# Recognizing the NLRP2 pyrin domain with an antibody Fv

A surface that mixes exposed hydrophobic side chains with charged ones sets a binder two tasks: covering the first kind closely and finding partners for the second. This largely helical site on the pyrin domain of human NACHT, LRR and PYD domains-containing protein 2 (NLRP2) poses both.

Target sequence: MVSSAQMGFNLQALLEQLSQDELSKFKYLITTFSLAHELQKIPHKEVDKADGKQLVEILTTHCDSYWVEMASLQVFEKMHRMDLSERAKDEVRE

Starting antibody Fv: VH: QITLKESGPTLVKPTQTLTLTCTVSGFSHKKYADNWIRQPPGKALEWLGVIFSKGTAIYNAAFMSRLTITKDNSKNQVVLTMNNMDPVDTATYYCARMDFGKLLFAMDYWGQGTLVTVSS VL: DIQMTQSPSSLSASVGDRVTITCKASQDIIKYVAWYQQKPGKAPKLLIYDASKRHTGVPDRFSGSGYGTDFTFTISSLQPEDIATYFCQQLFLPPWTFGQGTKLEIK

Predicted structure:
Amino acid sequence: MVSSAQMGFNLQALLEQLSQDELSKFKYLITTFSLAHELQKIPHKEVDKADGKQLVEILTTHCDSYWVEMASLQVFEKMHRMDLSERAKDEVRE
Amino acid sequence: QITLKESGPTLVKPTQTLTLTCTVSGFSHKKYADNWIRQPPGKALEWLGVIFSKGTAIYNAAFMSRLTITKDNSKNQVVLTMNNMDPVDTATYYCARMDFGKLLFAMDYWGQGTLVTVSS
Amino acid sequence: DIQMTQSPSSLSASVGDRVTITCKASQDIIKYVAWYQQKPGKAPKLLIYDASKRHTGVPDRFSGSGYGTDFTFTISSLQPEDIATYFCQQLFLPPWTFGQGTKLEIK
Repeated sequence: MVSSAQMGFNLQALLEQLSQDELSKFKYLITTFSLAHELQKIPHKEVDKADGKQLVEILTTHCDSYWVEMASLQVFEKMHRMDLSERAKDEVRE
Repeated sequence: QITLKESGPTLVKPTQTLTLTCTVSGFSHKKYADNWIRQPPGKALEWLGVIFSKGTAIYNAAFMSRLTITKDNSKNQVVLTMNNMDPVDTATYYCARMDFGKLLFAMDYWGQGTLVTVSS
Repeated sequence: DIQMTQSPSSLSASVGDRVTITCKASQDIIKYVAWYQQKPGKAPKLLIYDASKRHTGVPDRFSGSGYGTDFTFTISSLQPEDIATYFCQQLFLPPWTFGQGTKLEIK
């Protein structure tokens, strides 16, 4: 199960820059705001307990990786973490 | 150079099912999303749904009960199926592509559109 | 759903004029706005994405700005070939809705 290997940026590394409160906000936003339709079948208990690595695995297992990339950038920017969204864009350009 | 072209019937009767095909010519990209959009005569554009290159589809809830978008990768085609057509569904139907390779959030390639008339 | 309220609905201006069209989103969409030009009988053409970035090959007279809910599209010096309907679109949260359009005419 190598679901996150083909993303254009390292989402796990970006999520590891978040505080625990910020990670909880990311989980809320990405499951309710950006990905609601794709994530309706995922047990929310697994998402609630996931660290950054586990969260990437859950998302890429249940969602199109291109959707995960797009939604993650939008959520980082909604959270006012433009530094993370710009890092992701820089990785894609490389 | 990518081009998109919509094809299918130009006239359908009420209650019939519409099937439109978007054929993509040129080279194949790994990271893209193909959208269906329609425009009733003299009215605004309405987004119907999108299918990602890996096959995941997302629909506008207003059409979700009668709308299906599928891909045939062997023919470079994206197919719109809309059940139970009504005269209010008369519109020009477009397919349009977003290029996710650069994380560009816009439809940068459009087909020329096809007018579908729904009447008795 | 996120609504995009575009104004004005129509506009008449002279060649050389500065033209401004606005879109207001019903909620914060950050910068995820695109602007399109649609000439009669033709498909829309992308002009601006990410609120302010010009698409490849788009002339300098076209620009966009805004963040959050209030977005502006500007033609700095109107040309005869700019007769068209202009649409904004939000690409933040599906359904990726369009504004109602602005029909631009030359006096």

All structures and binding changes here are computed from modelled interfaces, not measured. Numbering runs sequentially along each chain rather than following an antibody scheme. Binder residues are labelled heavy-chain or light-chain, and all others belong to the target.

## Step 1. Light-chain L91H

Light-chain L91, in CDR-L3, hydrogen-bonds through its backbone to target Q74. The predicted effect of the mutation on binding is strongly negative, and the starting design stays.

The mutant cannot be placed reliably on the target. Histidine offers the same backbone groups, so the leucine side chain may matter by holding the loop in shape.

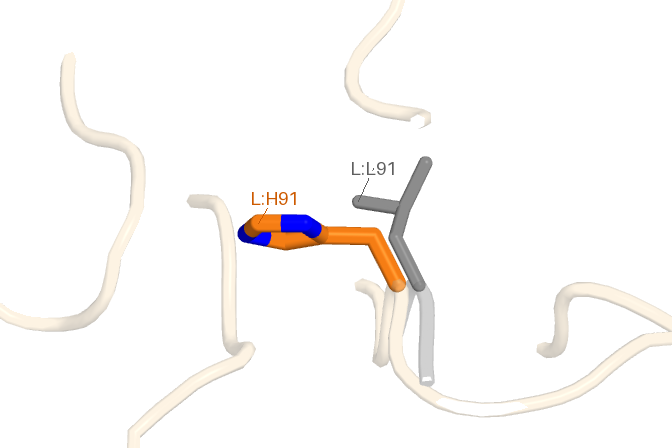
Light-chain L91H, with the old binder laid onto the new pose, the old side chain gray and the new one orange; target residues, blue in close-ups, are too distant to draw here. Here and below, any dashes link polar atoms that lie close in one sampled model; the text follows the consensus of the predictions, so the two can differ.

## Step 2. Light-chain Y32S

Light-chain Y32, in CDR-L1, lies against target Q74 and E77 and hydrogen-bonds to the latter. Under this mutation, modelled binding is probably worse, so tyrosine remains.

Serine only grazes Q74, and the salt bridge from heavy-chain K31 to target E69 disappears, although hydrogen bonds form elsewhere. Serine's hydroxyl likely lacks the reach that the ring provides.

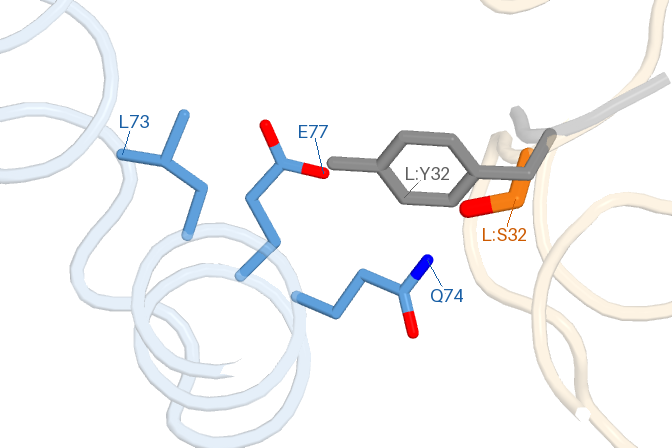
Light-chain Y32S beside target L73, Q74 and E77.

## Step 3. Heavy-chain F105V + light-chain D28Y + light-chain Y32N

Heavy-chain F105, in CDR-H3, covers target M70 and Q74. Light-chain D28 pairs with target K78, while light-chain Y32 meets Q74 and E77. Once these mutations are made, the binder is expected to grip far more loosely than the best design so far, and all are dropped.

No dependable bound structure emerges. Losing two contacting rings and a salt bridge is a plausible cause, but their shares cannot be separated.

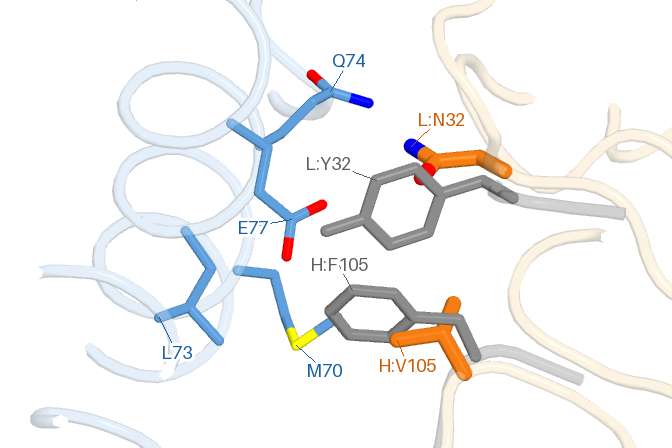
Light-chain Y32N and heavy-chain F105V with target M70, L73, Q74 and E77.

## Step 4. Heavy-chain S53V

Heavy-chain S53, in CDR-H2, just brushes target Y66. Bearing valine, the binder is predicted to bind with about unchanged strength, and serine is retained.

Valine makes no lasting target contact. Elsewhere a hydrogen bond to E38 appears while salt bridges to E69 and K78 lapse. The position seems peripheral.

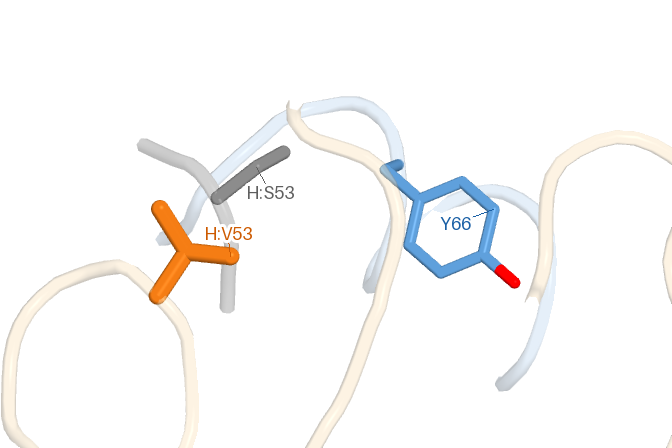
Heavy-chain S53V near target Y66.

## Step 5. Light-chain I30L

Light-chain I30, in CDR-L1, rests on target E77 and K78. Checked in silico, the mutation looks like a downgrade and is set aside.

The resulting contacts are uncertain. Leucine matches isoleucine in size but branches farther from the backbone, suggesting that shape matters here.

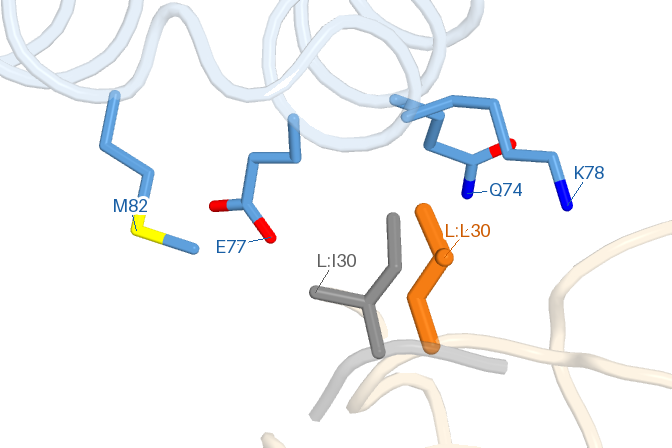
Light-chain I30L with target Q74, E77, K78 and M82.

## Step 6. Light-chain Y32E

Glutamate replaces the light-chain ring that spans target Q74 and E77. Predicted binding goes down sharply, and the mutation is discarded.

The model settles on no convincing arrangement. Repulsion from E77 may contribute, but ring loss is the feature shared with the serine and asparagine variants.

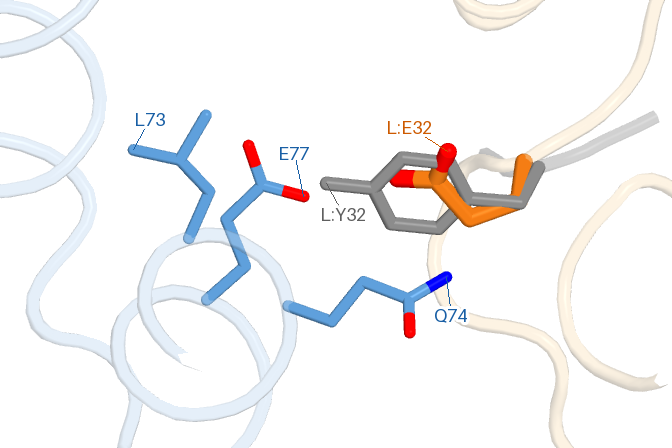
Light-chain Y32E beside target L73, Q74 and E77.

## Step 7. Heavy-chain G101Y

Heavy-chain G101, in CDR-H3, makes glancing contact with target V92. The computed effect on binding is neutral, so glycine stays.

Tyrosine leans on target Y66 and the binder shifts, while heavy-chain K31 loses its packing against Y66 and its bridge to E69. The gains and losses may cancel.

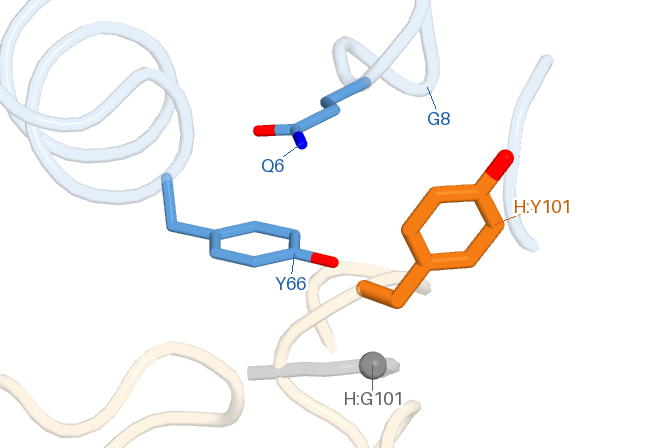
Heavy-chain G101Y with target Q6, G8 and Y66.

## Step 8. Light-chain F92N

Light-chain F92, in CDR-L3, contacts target F33 and Q74, and its backbone hydrogen-bonds to Q74. Under this mutation, predicted binding is worse, and phenylalanine is kept.

The complex is too uncertain to read. A small amide presumably replaces the ring's broad nonpolar surface poorly.

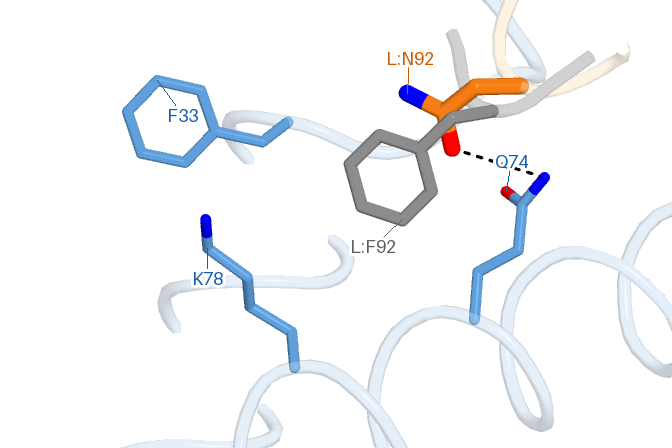
Light-chain F92N with target F33, Q74 and K78.

## Step 9. Heavy-chain Y32M + heavy-chain F105H + light-chain Y32Q

Heavy-chain Y32, in CDR-H1, skims target Y66. Heavy-chain F105 and light-chain Y32 together cover M70, Q74 and E77. Once mutated, the binder is expected to hold the target more loosely than the best design so far, which remains the starting one.

No trustworthy contacts can be assigned. As in step 3, two rings around Q74 are replaced together, a suggestive pattern that isolates neither.

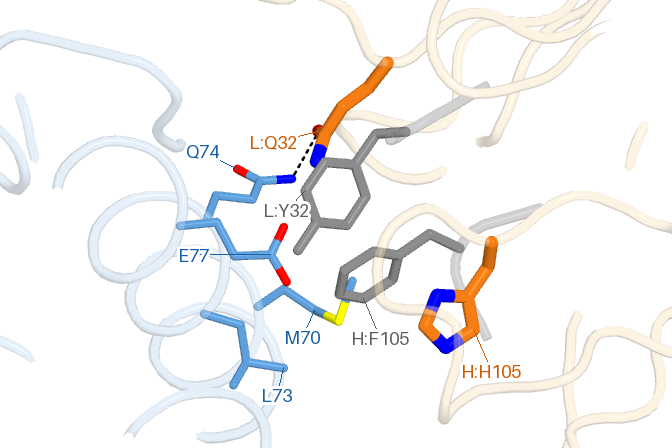
Light-chain Y32Q and heavy-chain F105H with target M70, L73, Q74 and E77.

## Step 10. Heavy-chain K31R

Heavy-chain K31, in CDR-H1, lies along target Y66, makes a backbone hydrogen bond to it, and forms a salt bridge with E69. Bearing arginine, the binder is predicted to bind much more strongly and becomes the best design so far.

Arginine keeps the packing and the salt bridge but not the backbone bond, so the contacts alone do not explain the gain. Its flat guanidinium group may better suit an aromatic ring beside a carboxylate.

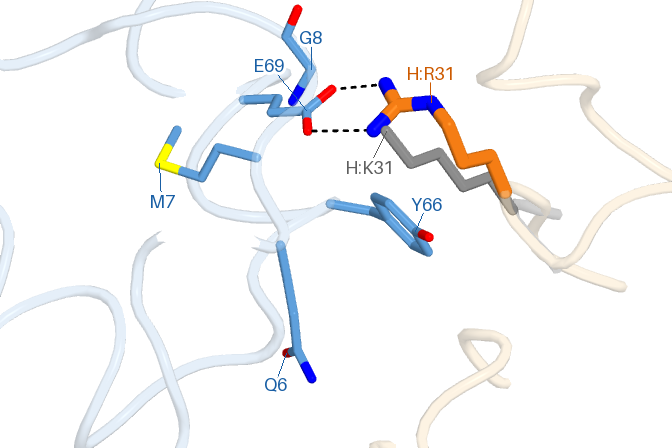
Heavy-chain K31R with target Q6, M7, G8, Y66 and E69.

## Step 11. Heavy-chain R31V + F52L + K54M

Heavy-chain R31 engages target Y66 and E69. In CDR-H2, heavy-chain F52 now touches D64, Y66 and W67, and heavy-chain K54 hydrogen-bonds to Q6. In silico, the combination looks like a downgrade and is not adopted.

Valine touches target S4 and Y66, leucine D64 and W67, and methionine D64. The added nonpolar contacts apparently fail to repay the lost salt bridge, hydrogen bonds and aromatic contact with Y66.

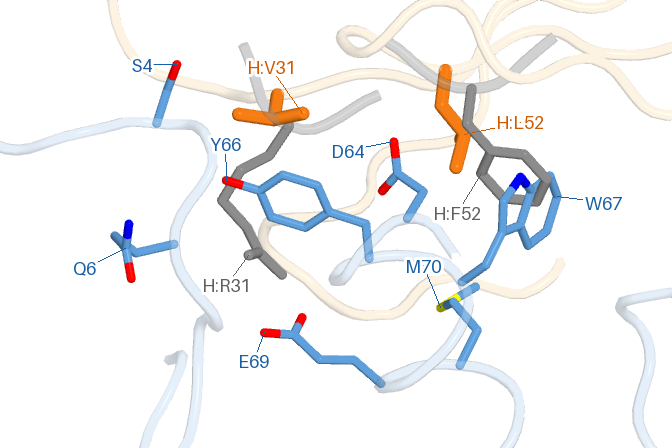
Heavy-chain R31V + F52L amid target residues including D64, Y66, W67 and E69.

## Step 12. Heavy-chain I58V + L104T + M107F

Heavy-chain I58, in CDR-H2, now rests against target E38, while heavy-chain L104 and M107, in CDR-H3, have no persistent target contact. Predicted binding goes up, and all three mutations are carried forward.

Valine meets target W67, whereas threonine and phenylalanine still lack steady partners on the target. They might support the loop's shape, but no single mutation can be credited.

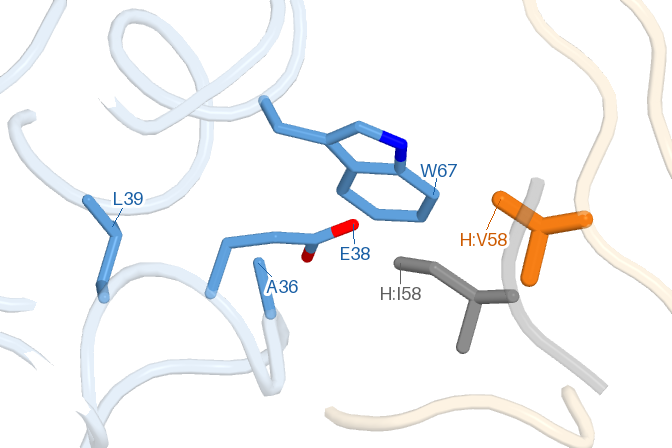
Heavy-chain I58V with target A36, E38, L39 and W67.

## Step 13. Heavy-chain G101R

Heavy-chain G101 now grazes target V92 and R93. The modelled effect of arginine on binding is neutral, and it is not kept.

Arginine touches the same pair just as lightly. Together with the tyrosine result, this suggests room for a large side chain but little to gain from one.

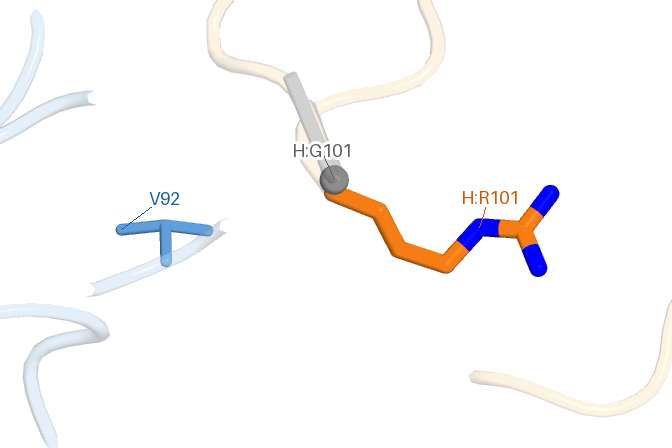
Heavy-chain G101R near target V92.

## Step 14. Heavy-chain K30V + G101Y + L103R

Heavy-chain K30, in CDR-H1, bonds through its backbone to target Y66, and heavy-chain G101 skims V92 and R93. Heavy-chain L103, in CDR-H3, nestles among F9, L73, K89 and V92. Under these mutations, predicted binding is far worse, and the set is dropped.

Valine preserves the backbone bond, and tyrosine meets V92. Arginine leaves F9, L73 and V92 to pair with E86 and D90, close to the like charge of R93. Salt bridges to E69 and K89 also vanish. Vacating the hydrophobic patch is a likely cost, though no variant isolates it.

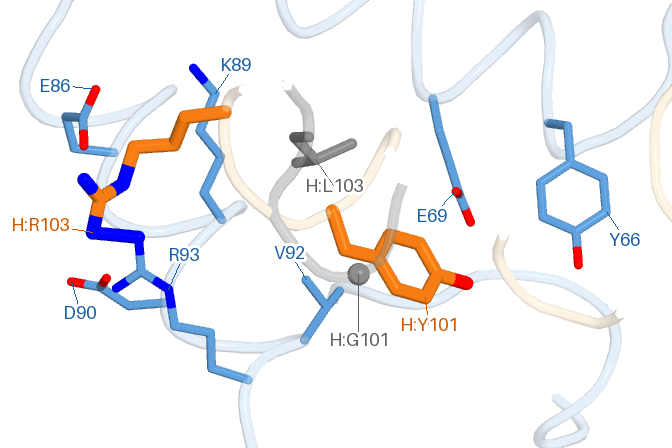
Heavy-chain L103R + G101Y, with the old binder laid onto the new pose, near target residues including E86, K89, D90, V92 and R93.

## Step 15. Heavy-chain F52M + M98W + F100W

Heavy-chain F52 contacts target Y66 and W67. In CDR-H3, heavy-chain M98 scarcely reaches M70, and heavy-chain F100 covers Y66 and M70. Once these mutations are made, the binder is expected to grip more tightly than the best design so far, and all are kept.

Methionine retains contact with W67. Both tryptophans press on W67 and M70, and heavy-chain W100 also covers Y66. The broader rings plausibly outweigh the contacts lost elsewhere, though the gain belongs to the set.

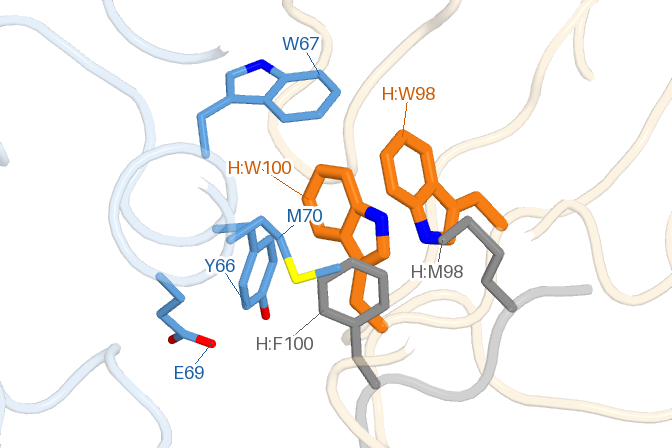
Heavy-chain F100W + M98W with target Y66, W67, E69 and M70.

## What this target wants from a binder

The best design overall carries heavy-chain K31R + F52M + I58V + M98W + F100W + L104T + M107F and an unchanged light chain. It is predicted to bind far better than the start.

Final sequence: VH: QITLKESGPTLVKPTQTLTLTCTVSGFSHKRYADNWIRQPPGKALEWLGVIMSKGTAVYNAAFMSRLTITKDNSKNQVVLTMNNMDPVDTATYYCARWDWGKLTFAFDYWGQGTLVTVSS VL: DIQMTQSPSSLSASVGDRVTITCKASQDIIKYVAWYQQKPGKAPKLLIYDASKRHTGVPDRFSGSGYGTDFTFTISSLQPEDIATYFCQQLFLPPWTFGQGTKLEIK

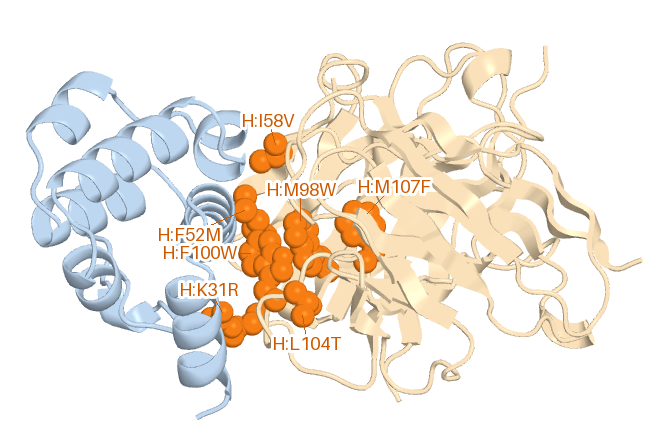
The final complex, with the target pale blue, the binder pale orange and side chains that differ from the start as orange spheres.

The predictions favor broad aromatic cover over target Y66, W67 and M70, supplied by heavy-chain W98 and W100. They also favor arginine at heavy-chain position 31, beside Y66 and E69, the only gain traced to a single mutation. Nonpolar heavy-chain L103 appears suited to the patch of F9, L73 and V92.

Around target Q74, E77 and K78, they favor keeping the rings of heavy-chain F105, light-chain Y32 and light-chain F92, the aliphatic shapes of light-chain I30 and light-chain L91, and possibly the charge of light-chain D28. Heavy-chain positions 53 and 101 tolerate the single mutations tried, without predicted benefit. The changes to avoid, by these predictions, are smaller or more polar replacements for the rings around Q74, and combinations that give up the E69 salt bridge or trade hydrophobic packing for new charge pairs.